The starting design is a 67-residue minibinder against a TlpA family protein disulfide reductase from Halieaceae.

Target sequence: MRARTVILLLLILAGCSPAPPPGKRLELDQLRGQWVLINYWATWCKPCRQEIPELNALASQYPEVAVLGVNFDGSLGEQLAQEVREMGIAFPVLEEDPAAALGVERPAVLPTTLVIDPQGLLRPALVGPQTLASLALASGQKKPAQGAGDSGVAHEN

Starting design: ELEKLYLELYEEFKEKVLEMYFRAVKQGLSPEEIEKIFRDYDEDDFRYYERQKMRKGGNRDFFRFLA

Co-folded model of the target and the binder:
Amino acid sequence: MRARTVILLLLILAGCSPAPPPGKRLELDQLRGQWVLINYWATWCKPCRQEIPELNALASQYPEVAVLGVNFDGSLGEQLAQEVREMGIAFPVLEEDPAAALGVERPAVLPTTLVIDPQGLLRPALVGPQTLASLALASGQKKPAQGAGDSGVAHEN
Amino acid sequence: ELEKLYLELYEEFKEKVLEMYFRAVKQGLSPEEIEKIFRDYDEDDFRYYERQKMRKGGNRDFFRFLA
């Protein structure tokens, strides 16, 4: 009974559950079936600060997309928590850098957002600051409905 | 003491941005990509904008330590 109950609880975490706590290791198996964006940031990175509201909006408006942050400088614990507050980050932040587990070099230019599709395949990374529209497009989502409200409706599309 | 702290932070800031710039060049980013990432660090554009705004407001000295 014990092991089966734990497995059932893990299935409940898929997509709609609370974000993983800060400092948890990336568990790719738990994120299969959804797009995953992994944003690398630092407190000294001005375009990161300018982009973070767009990532917050993506996470809020497209909850089926998992948005995760990674501190480039490797901050941990309370220092990381304070930096997350100062940057205004509203999405979960990992303490362990997932680059090695993904088989890629750690991004050296900030901001960079790694993109993982629902099959777990790494797509081209987004280098440089993004907008809500470019993030939505890169994560397989419909563009925000600005000025294009009819294009995706059942009649015409 | 506060001035020394800000100057130390500013030098650290410049070192990190410069290192990232060299890595962007080594990585082969295009001039357009580099400008998109690094133009907001342009002190002259930021200072020009803040100078115009802050001449009326009188808080120009606060923002000068970022230079």
């Amino acid at each position: 009974m014990r092991a089966r109950t734990v497995i059932l609880l893990l299935l409940i975490l898929a997509g709609c559950s609370p974000a993983p706590p800060p400092g948890k290791r990336l568990e790719l198996d738990q994120l299969r079936g959804q797009w995953v964006l992994i944003n690398y940031w630092a407190t000294w990175c001005k375009p990161c600060r300018q982009e973070i509201p767009e990532l917050n909006a993506l996470a809020s408006q497209y909850p089926e997309v998992a948005v995760l942050g990674v501190n480039f400088d490797g901050s941990l614990g309370e220092q990381l928590a304070q930096e997350v507050r100062e940057m205004g980050i509203a999405f979960p932040v990992l303490e362990e850098d997932p680059a090695a587990a993904l088989g890629v070099e750690r991004p050296a230019v900030l901001p960079t957002t790694l993109v993982i599709d629902p099959q777990g395949l790494l797509r081209p990374a987004l280098v440089g600051p993004q907008t809500l529209a470019s993030l939505a497009l890169a994560s397989g989502q419909k563009k925000p409905a600005q000025g294009a409200g009819d294009s995706g409706v059942a009649h015409e599309n | 003491e506060l001035e020394k702290l800000y100057l130390e932070l500013y030098e650290e800031f410049k070192e990190k941005v410069l290192e990232m710039y060299f890595r962007a060049v080594k990585q082969g980013l295009s001039p357009e990509e580099i400008e998109k990432i690094f133009r907001d660090y342009d002190e002259d554009d930021f200072r020009y904008y803040e100078r115009q705004k802050m001449r009326k407001g009188g808080n120009r000295d606060f923002f000068r330590f970022l230079a």

Every structure and binding outcome described here is computed rather than measured.

On the binder's first helix, Phe13, Lys16 and Met20 gather around target Trp44, and Lys16 forms a salt bridge with target Asp73. Binder Met20, Arg23 and Ala24 cover the target's Ala108–Leu110 loop, while binder Leu29, Lys36 and Ile37 lie along its Val127–Pro129 loop. After the second helix, binder Asp40 meets target Lys46 and Gln50, and binder Tyr41 rests against target Cys45, Lys46 and Pro47. Each variant is made from and compared with the baseline, the best design so far.

## Variant 1

Swapping lysine 16 to leucine and isoleucine 37 to valine is predicted to be strongly unfavorable for binding. Leucine cannot keep the salt bridge to target Asp73, and valine shortens a side chain that touches target Val109 and Gly128. No reliable pose emerges, and the two effects cannot be separated.

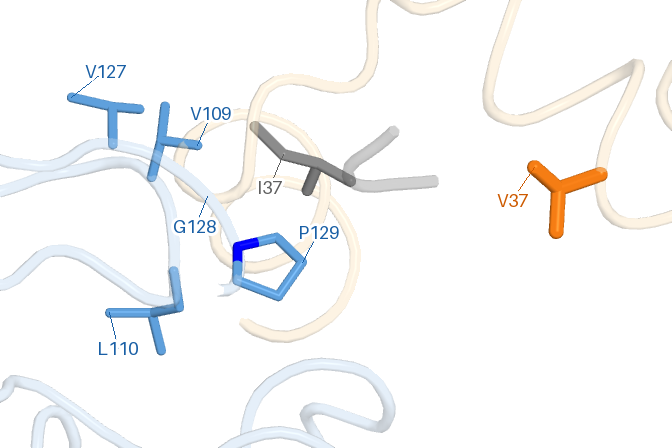
Isoleucine 37 to valine, overlaid on the baseline pose, with the old side chain gray, the new one orange, and target Val109, Leu110 and Val127–Pro129 blue. Each close-up shows one of several predicted models, with close polar atoms joined by dashes; the description keeps to bonds found in a majority of the models.

## Variant 2

With methionine 20 to tyrosine and alanine 24 to leucine, the binder is predicted to bind much less tightly. Both original residues contact target Val109, and Met20 also reaches target Trp44 and Leu110. The bulkier pair may crowd this patch, although the variant's placement is uncertain.

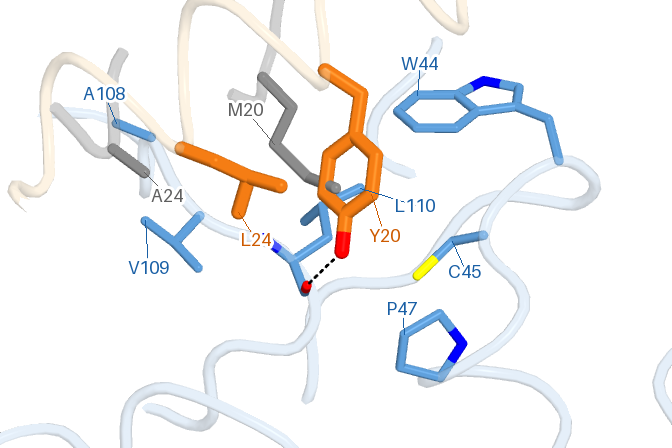
Methionine 20 to tyrosine and alanine 24 to leucine, with target Trp44 and Ala108–Leu110.

## Variant 3

With alanine 24 to glycine and isoleucine 37 to valine, the binder's modelled hold on the target loosens. Each swap removes a carbon from a residue touching target Val109, and glycine may also destabilize the first helix. There is no dependable pose to confirm either explanation.

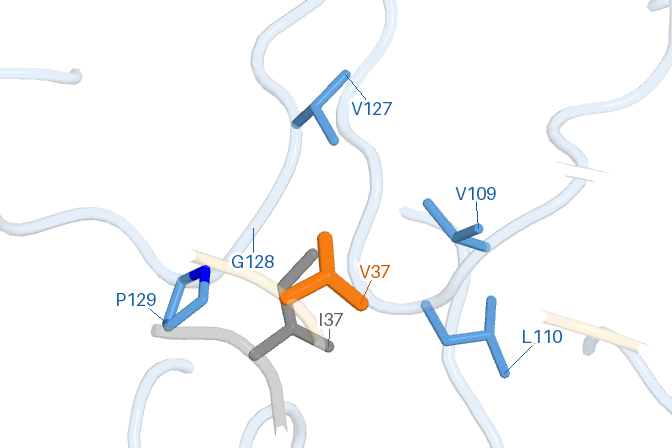
Isoleucine 37 to valine, with target Val109, Leu110 and Val127–Pro129.

## Variant 4

When lysine 16 to tyrosine and methionine 20 to glutamate enter the binder, predicted affinity falls sharply. The new contacts are unresolved. A charge where Met20 meets target Trp44, Val109 and Leu110 is plausibly costly, but replacing the salt-bridging lysine with a bulky ring could also contribute.

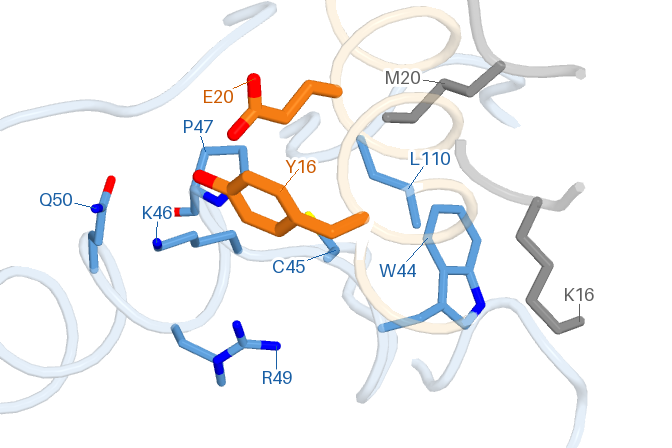
Lysine 16 to tyrosine and methionine 20 to glutamate, overlaid on the baseline pose, with target Trp44–Pro47 and Leu110.

## Variant 5

Swapping arginine 23 to leucine and isoleucine 37 to valine is computed to be highly unfavorable. In the baseline, Arg23 leans on target Ala108 and Ile37 on neighboring Val109. Shorter side chains may cover this loop less well, though the variant cannot be placed reliably.

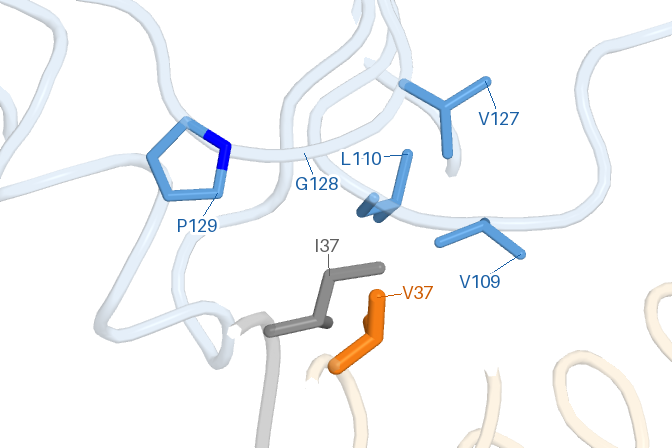
Isoleucine 37 to valine, shown with target Val109, Leu110 and Val127–Pro129.

## Variant 6

With phenylalanine 46 to tyrosine, the binder is expected to bind far less tightly. Binder Phe46, on the third helix, has no stable target contact, and the variant has no well-defined pose. The contacts do not explain the cost of the added hydroxyl.

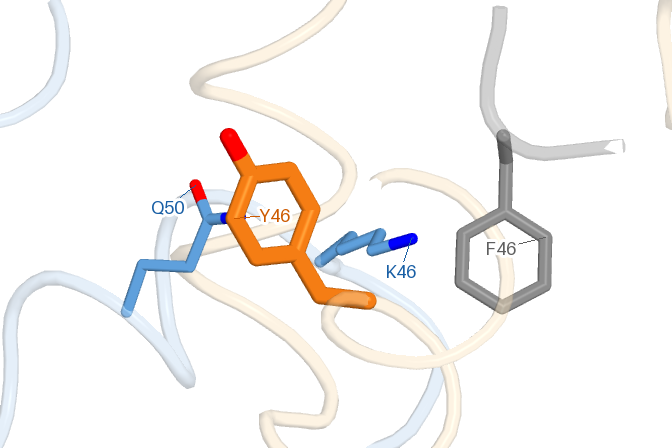
Phenylalanine 46 to tyrosine, overlaid on the baseline pose, with target Lys46 and Gln50.

## Variant 7

With lysine 16 to methionine, the binder's predicted hold tightens greatly. Met16 gives up the salt bridge to target Asp73 but stays against target Trp44, whose indole ring probably suits a flexible, uncharged neighbor. Elsewhere, binder Tyr41 gains contact with target Trp44, binder Asp42 forms a salt bridge with target Lys46, and binder Tyr48 meets target Thr43. This variant becomes the baseline.

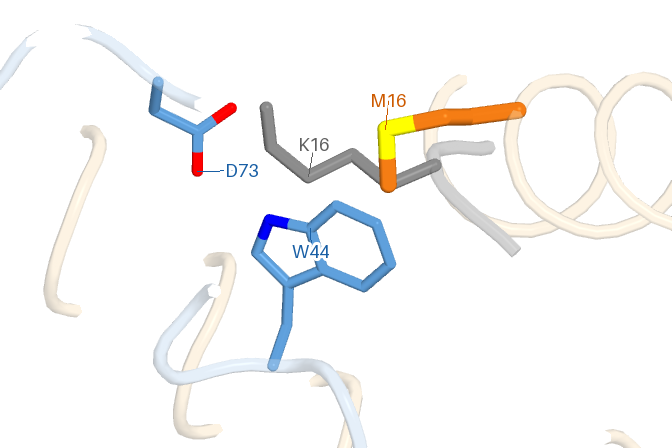
Lysine 16 to methionine, with target Trp44 and Asp73.

## Variant 8

When tyrosine 41 is swapped to histidine, computed affinity falls steeply. Binder Tyr41 spans the target stretch from Trp44 to Pro47. The smaller, more polar histidine probably cannot cover that surface, although its own contacts are uncertain.

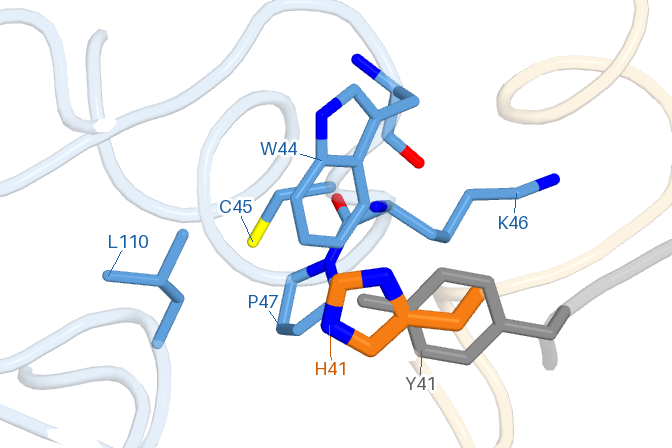
Tyrosine 41 to histidine, overlaid on the baseline pose, with target Trp44–Pro47 and Leu110.

## Variant 9

Isoleucine 37 to valine, made alone, is predicted to be strongly unfavorable. No trustworthy pose remains, suggesting that packing against target Val109 and Gly128 needs isoleucine's extra carbon. The swap may also have contributed in variants 1, 3 and 5, though those use the earlier baseline.

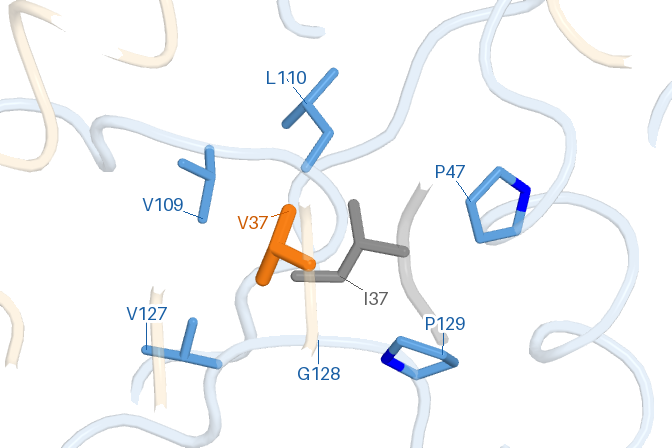
Isoleucine 37 to valine, with target Pro47, Val109, Leu110 and Val127–Pro129.

## Variant 10

With glutamate 33 to glutamine and tyrosine 48 to arginine, the binder is predicted to bind more tightly. On the second helix, Gln33 grazes target Val127, whereas glutamate has no lasting contact. On the third, Arg48 keeps tyrosine's contacts with target Thr43, Trp44 and Arg49 but loses Glu86.

The arginine also brings a like charge near target Arg49, and binder Asp40 loses a backbone hydrogen bond to target Lys46. The contacts therefore do not readily explain the gain, and neither swap can be credited alone. Both pass into the new baseline.

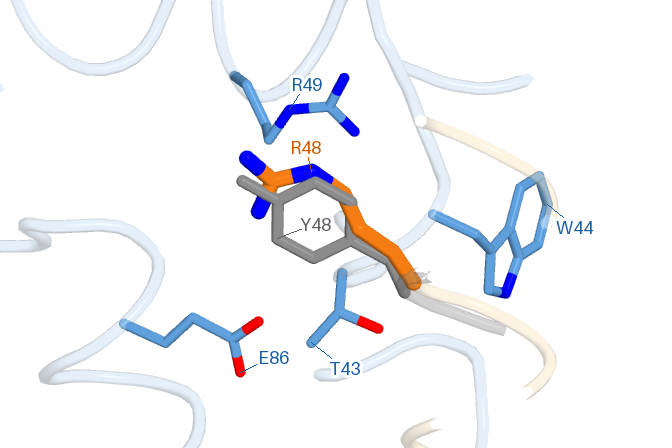
Tyrosine 48 to arginine, with target Thr43, Trp44, Arg49 and Glu86.

## Variant 11

With tyrosine 41 to histidine and tyrosine 49 to phenylalanine, the modelled hold loosens markedly. In place of tyrosine's broad contact with target Trp44–Pro47, His41 only brushes Trp44, while binder Phe49 stays against that ring. Binder Asp45 loses its salt bridge to target Lys46, and binder Gln52 its hydrogen bonds to target Thr43 and Asp73. Variant 8 suggests that histidine could account for the decline, leaving phenylalanine's effect unknown.

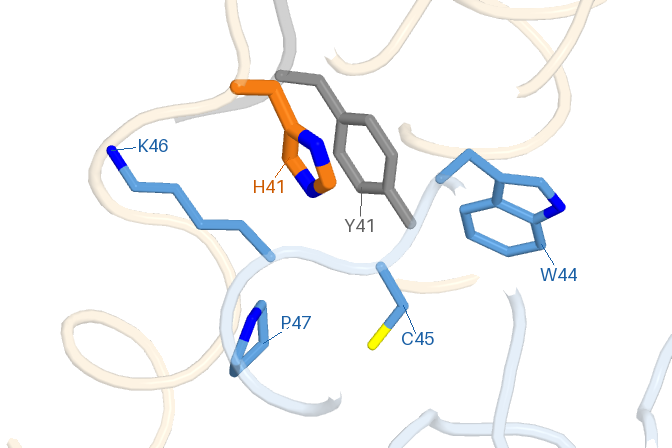
Tyrosine 41 to histidine, with target Trp44, Cys45, Lys46 and Pro47.

## Variant 12

When tyrosine 41 to histidine is paired with aspartate 45 to serine, predicted affinity drops far below the baseline. Binder Asp45, on the third helix, forms salt bridges with target Lys46 and Arg49 that neutral serine cannot make. The pose is uncertain and histidine is costly alone, so serine's share is unclear.

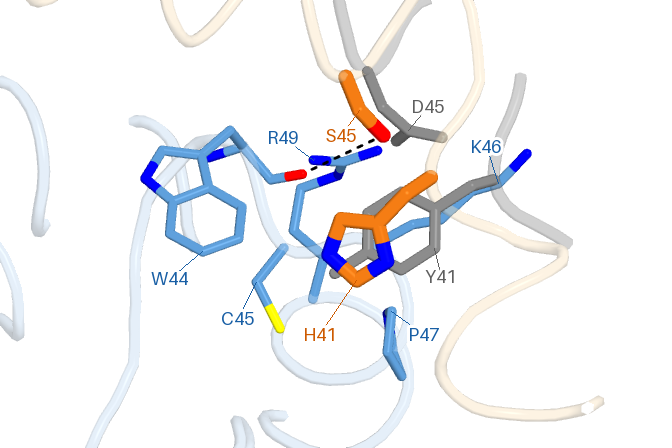
Tyrosine 41 to histidine and aspartate 45 to serine, with target Trp44–Pro47 and Arg49.

## Variant 13

Tyrosine 49 to histidine is computed to be very unfavorable. This third-helix residue leaves target Trp44 to hydrogen-bond with target Glu83, and the binder shifts. Binder Phe13 also loses Trp44, binder Met20 trades target Val109 and Leu110 for Ala108, and binder Arg23 gains hydrogen bonds to the backbone of target Arg106 and Pro107. The new polar bonds apparently fail to repay the lost hydrophobic packing.

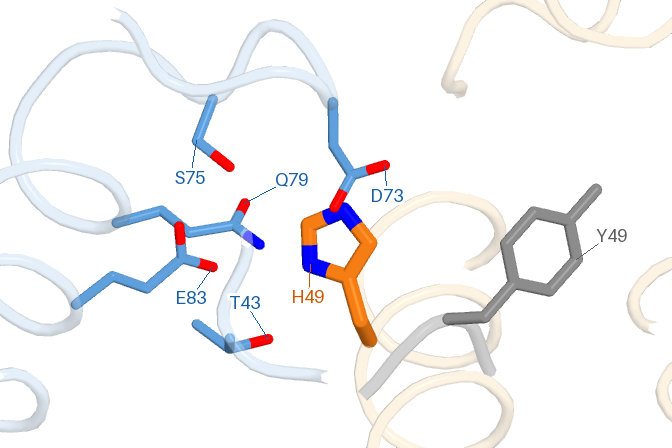
Tyrosine 49 to histidine, with the old binder overlaid on the new pose and target Thr43, Asp73, Ser75, Gln79 and Glu83 drawn.

## Variant 14

With aspartate 40 to tryptophan, the binder is expected to bind much less tightly. This loop residue exchanges its hydrogen bond to target Gln50 for packing and a backbone hydrogen bond with target Lys46. Binder Tyr41 meanwhile loses contact with that lysine, suggesting that the large ring competes with its neighbor.

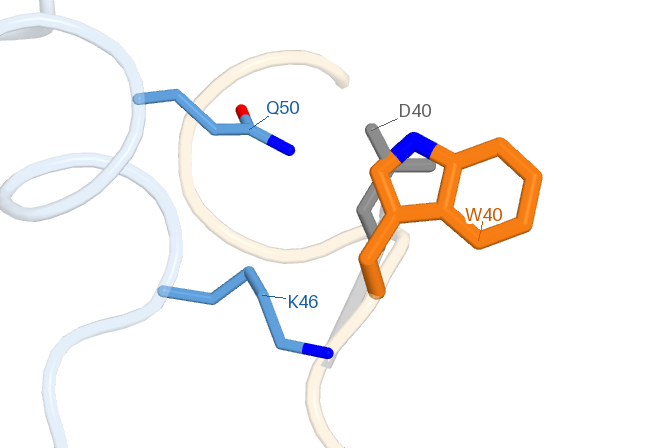
Aspartate 40 to tryptophan, with target Lys46 and Gln50.

## Variant 15

With aspartate 44 to glutamate, the predicted hold is essentially unchanged. Binder Asp44, on the third helix, only skims target Arg49, and glutamate makes no persistent contact. A swap that conserves charge at the interface edge plausibly matters little, and it is not carried forward.

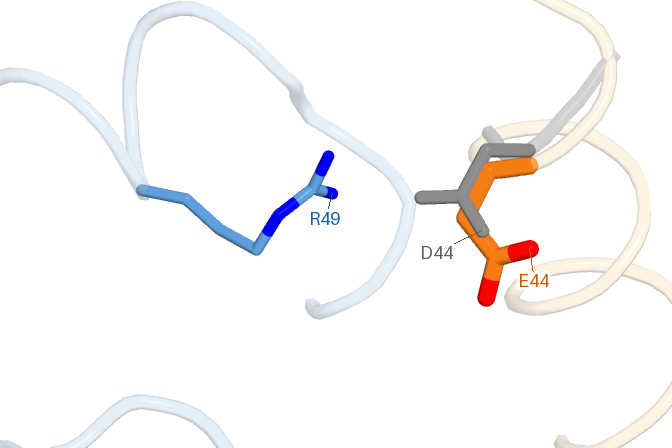
Aspartate 44 to glutamate, with target Arg49.

## Variant 16

When phenylalanine 13 to glutamine and glutamine 52 to glutamate enter the binder, computed affinity falls sharply. The first swap removes an aromatic partner of target Trp44. The second puts a negative charge where Gln52 hydrogen-bonds to target Thr43 and Asp73, and may repel the aspartate. Either could be responsible, and no reliable pose distinguishes them.

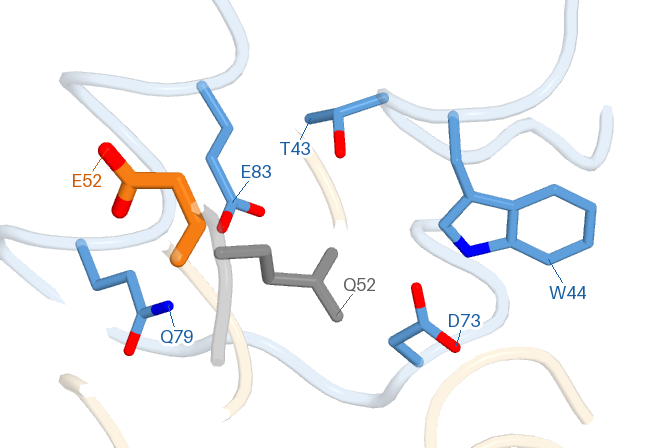
Glutamine 52 to glutamate, overlaid on the baseline pose, with target Thr43, Trp44, Asp73, Gln79 and Glu83.

## Final design and target preferences

The best design is variant 10, which carries lysine 16 to methionine, glutamate 33 to glutamine and tyrosine 48 to arginine. It is predicted to bind far better than the starting design, with a confidently modelled interface.

Final design: ELEKLYLELYEEFKEMVLEMYFRAVKQGLSPEQIEKIFRDYDEDDFRRYERQKMRKGGNRDFFRFLA

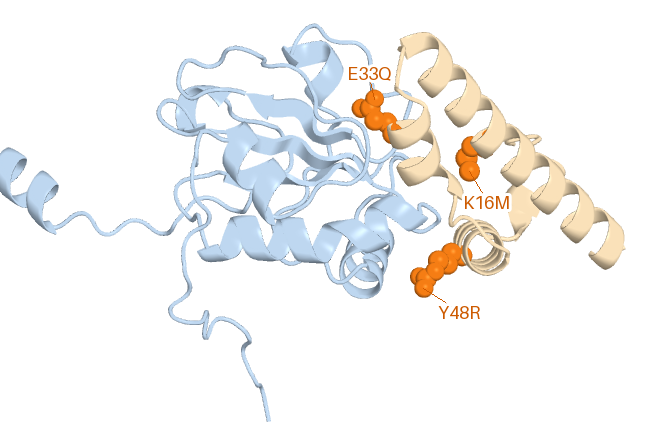
The final complex, with the target pale blue, the binder pale orange and side chains that differ from the start as orange spheres.

The predictions favor a largely hydrophobic surround for target Trp44, supplied by binder Phe13, Met16, Met20, Tyr41 and Tyr49. Single swaps support methionine over lysine at binder position 16, tyrosine over histidine at 41 and 49, and isoleucine over valine at 37, against target Val109 and Gly128. Keeping Phe13, Met20, Arg23 and a small Ala24 also appears preferable, though that evidence comes from paired swaps.

Around this core, the best model places acidic binder Asp42 and Asp45 against target Lys46, neutral binder Gln52 against target Thr43 and Asp73, and basic binder Arg55 against target Glu83 and Glu86. None of these is tested alone, and binder Gln33 and Arg48 are supported only as a pair. The predictions argue against smaller or more polar core side chains, a bulky tryptophan at binder position 40, and tyrosine in place of binder Phe46.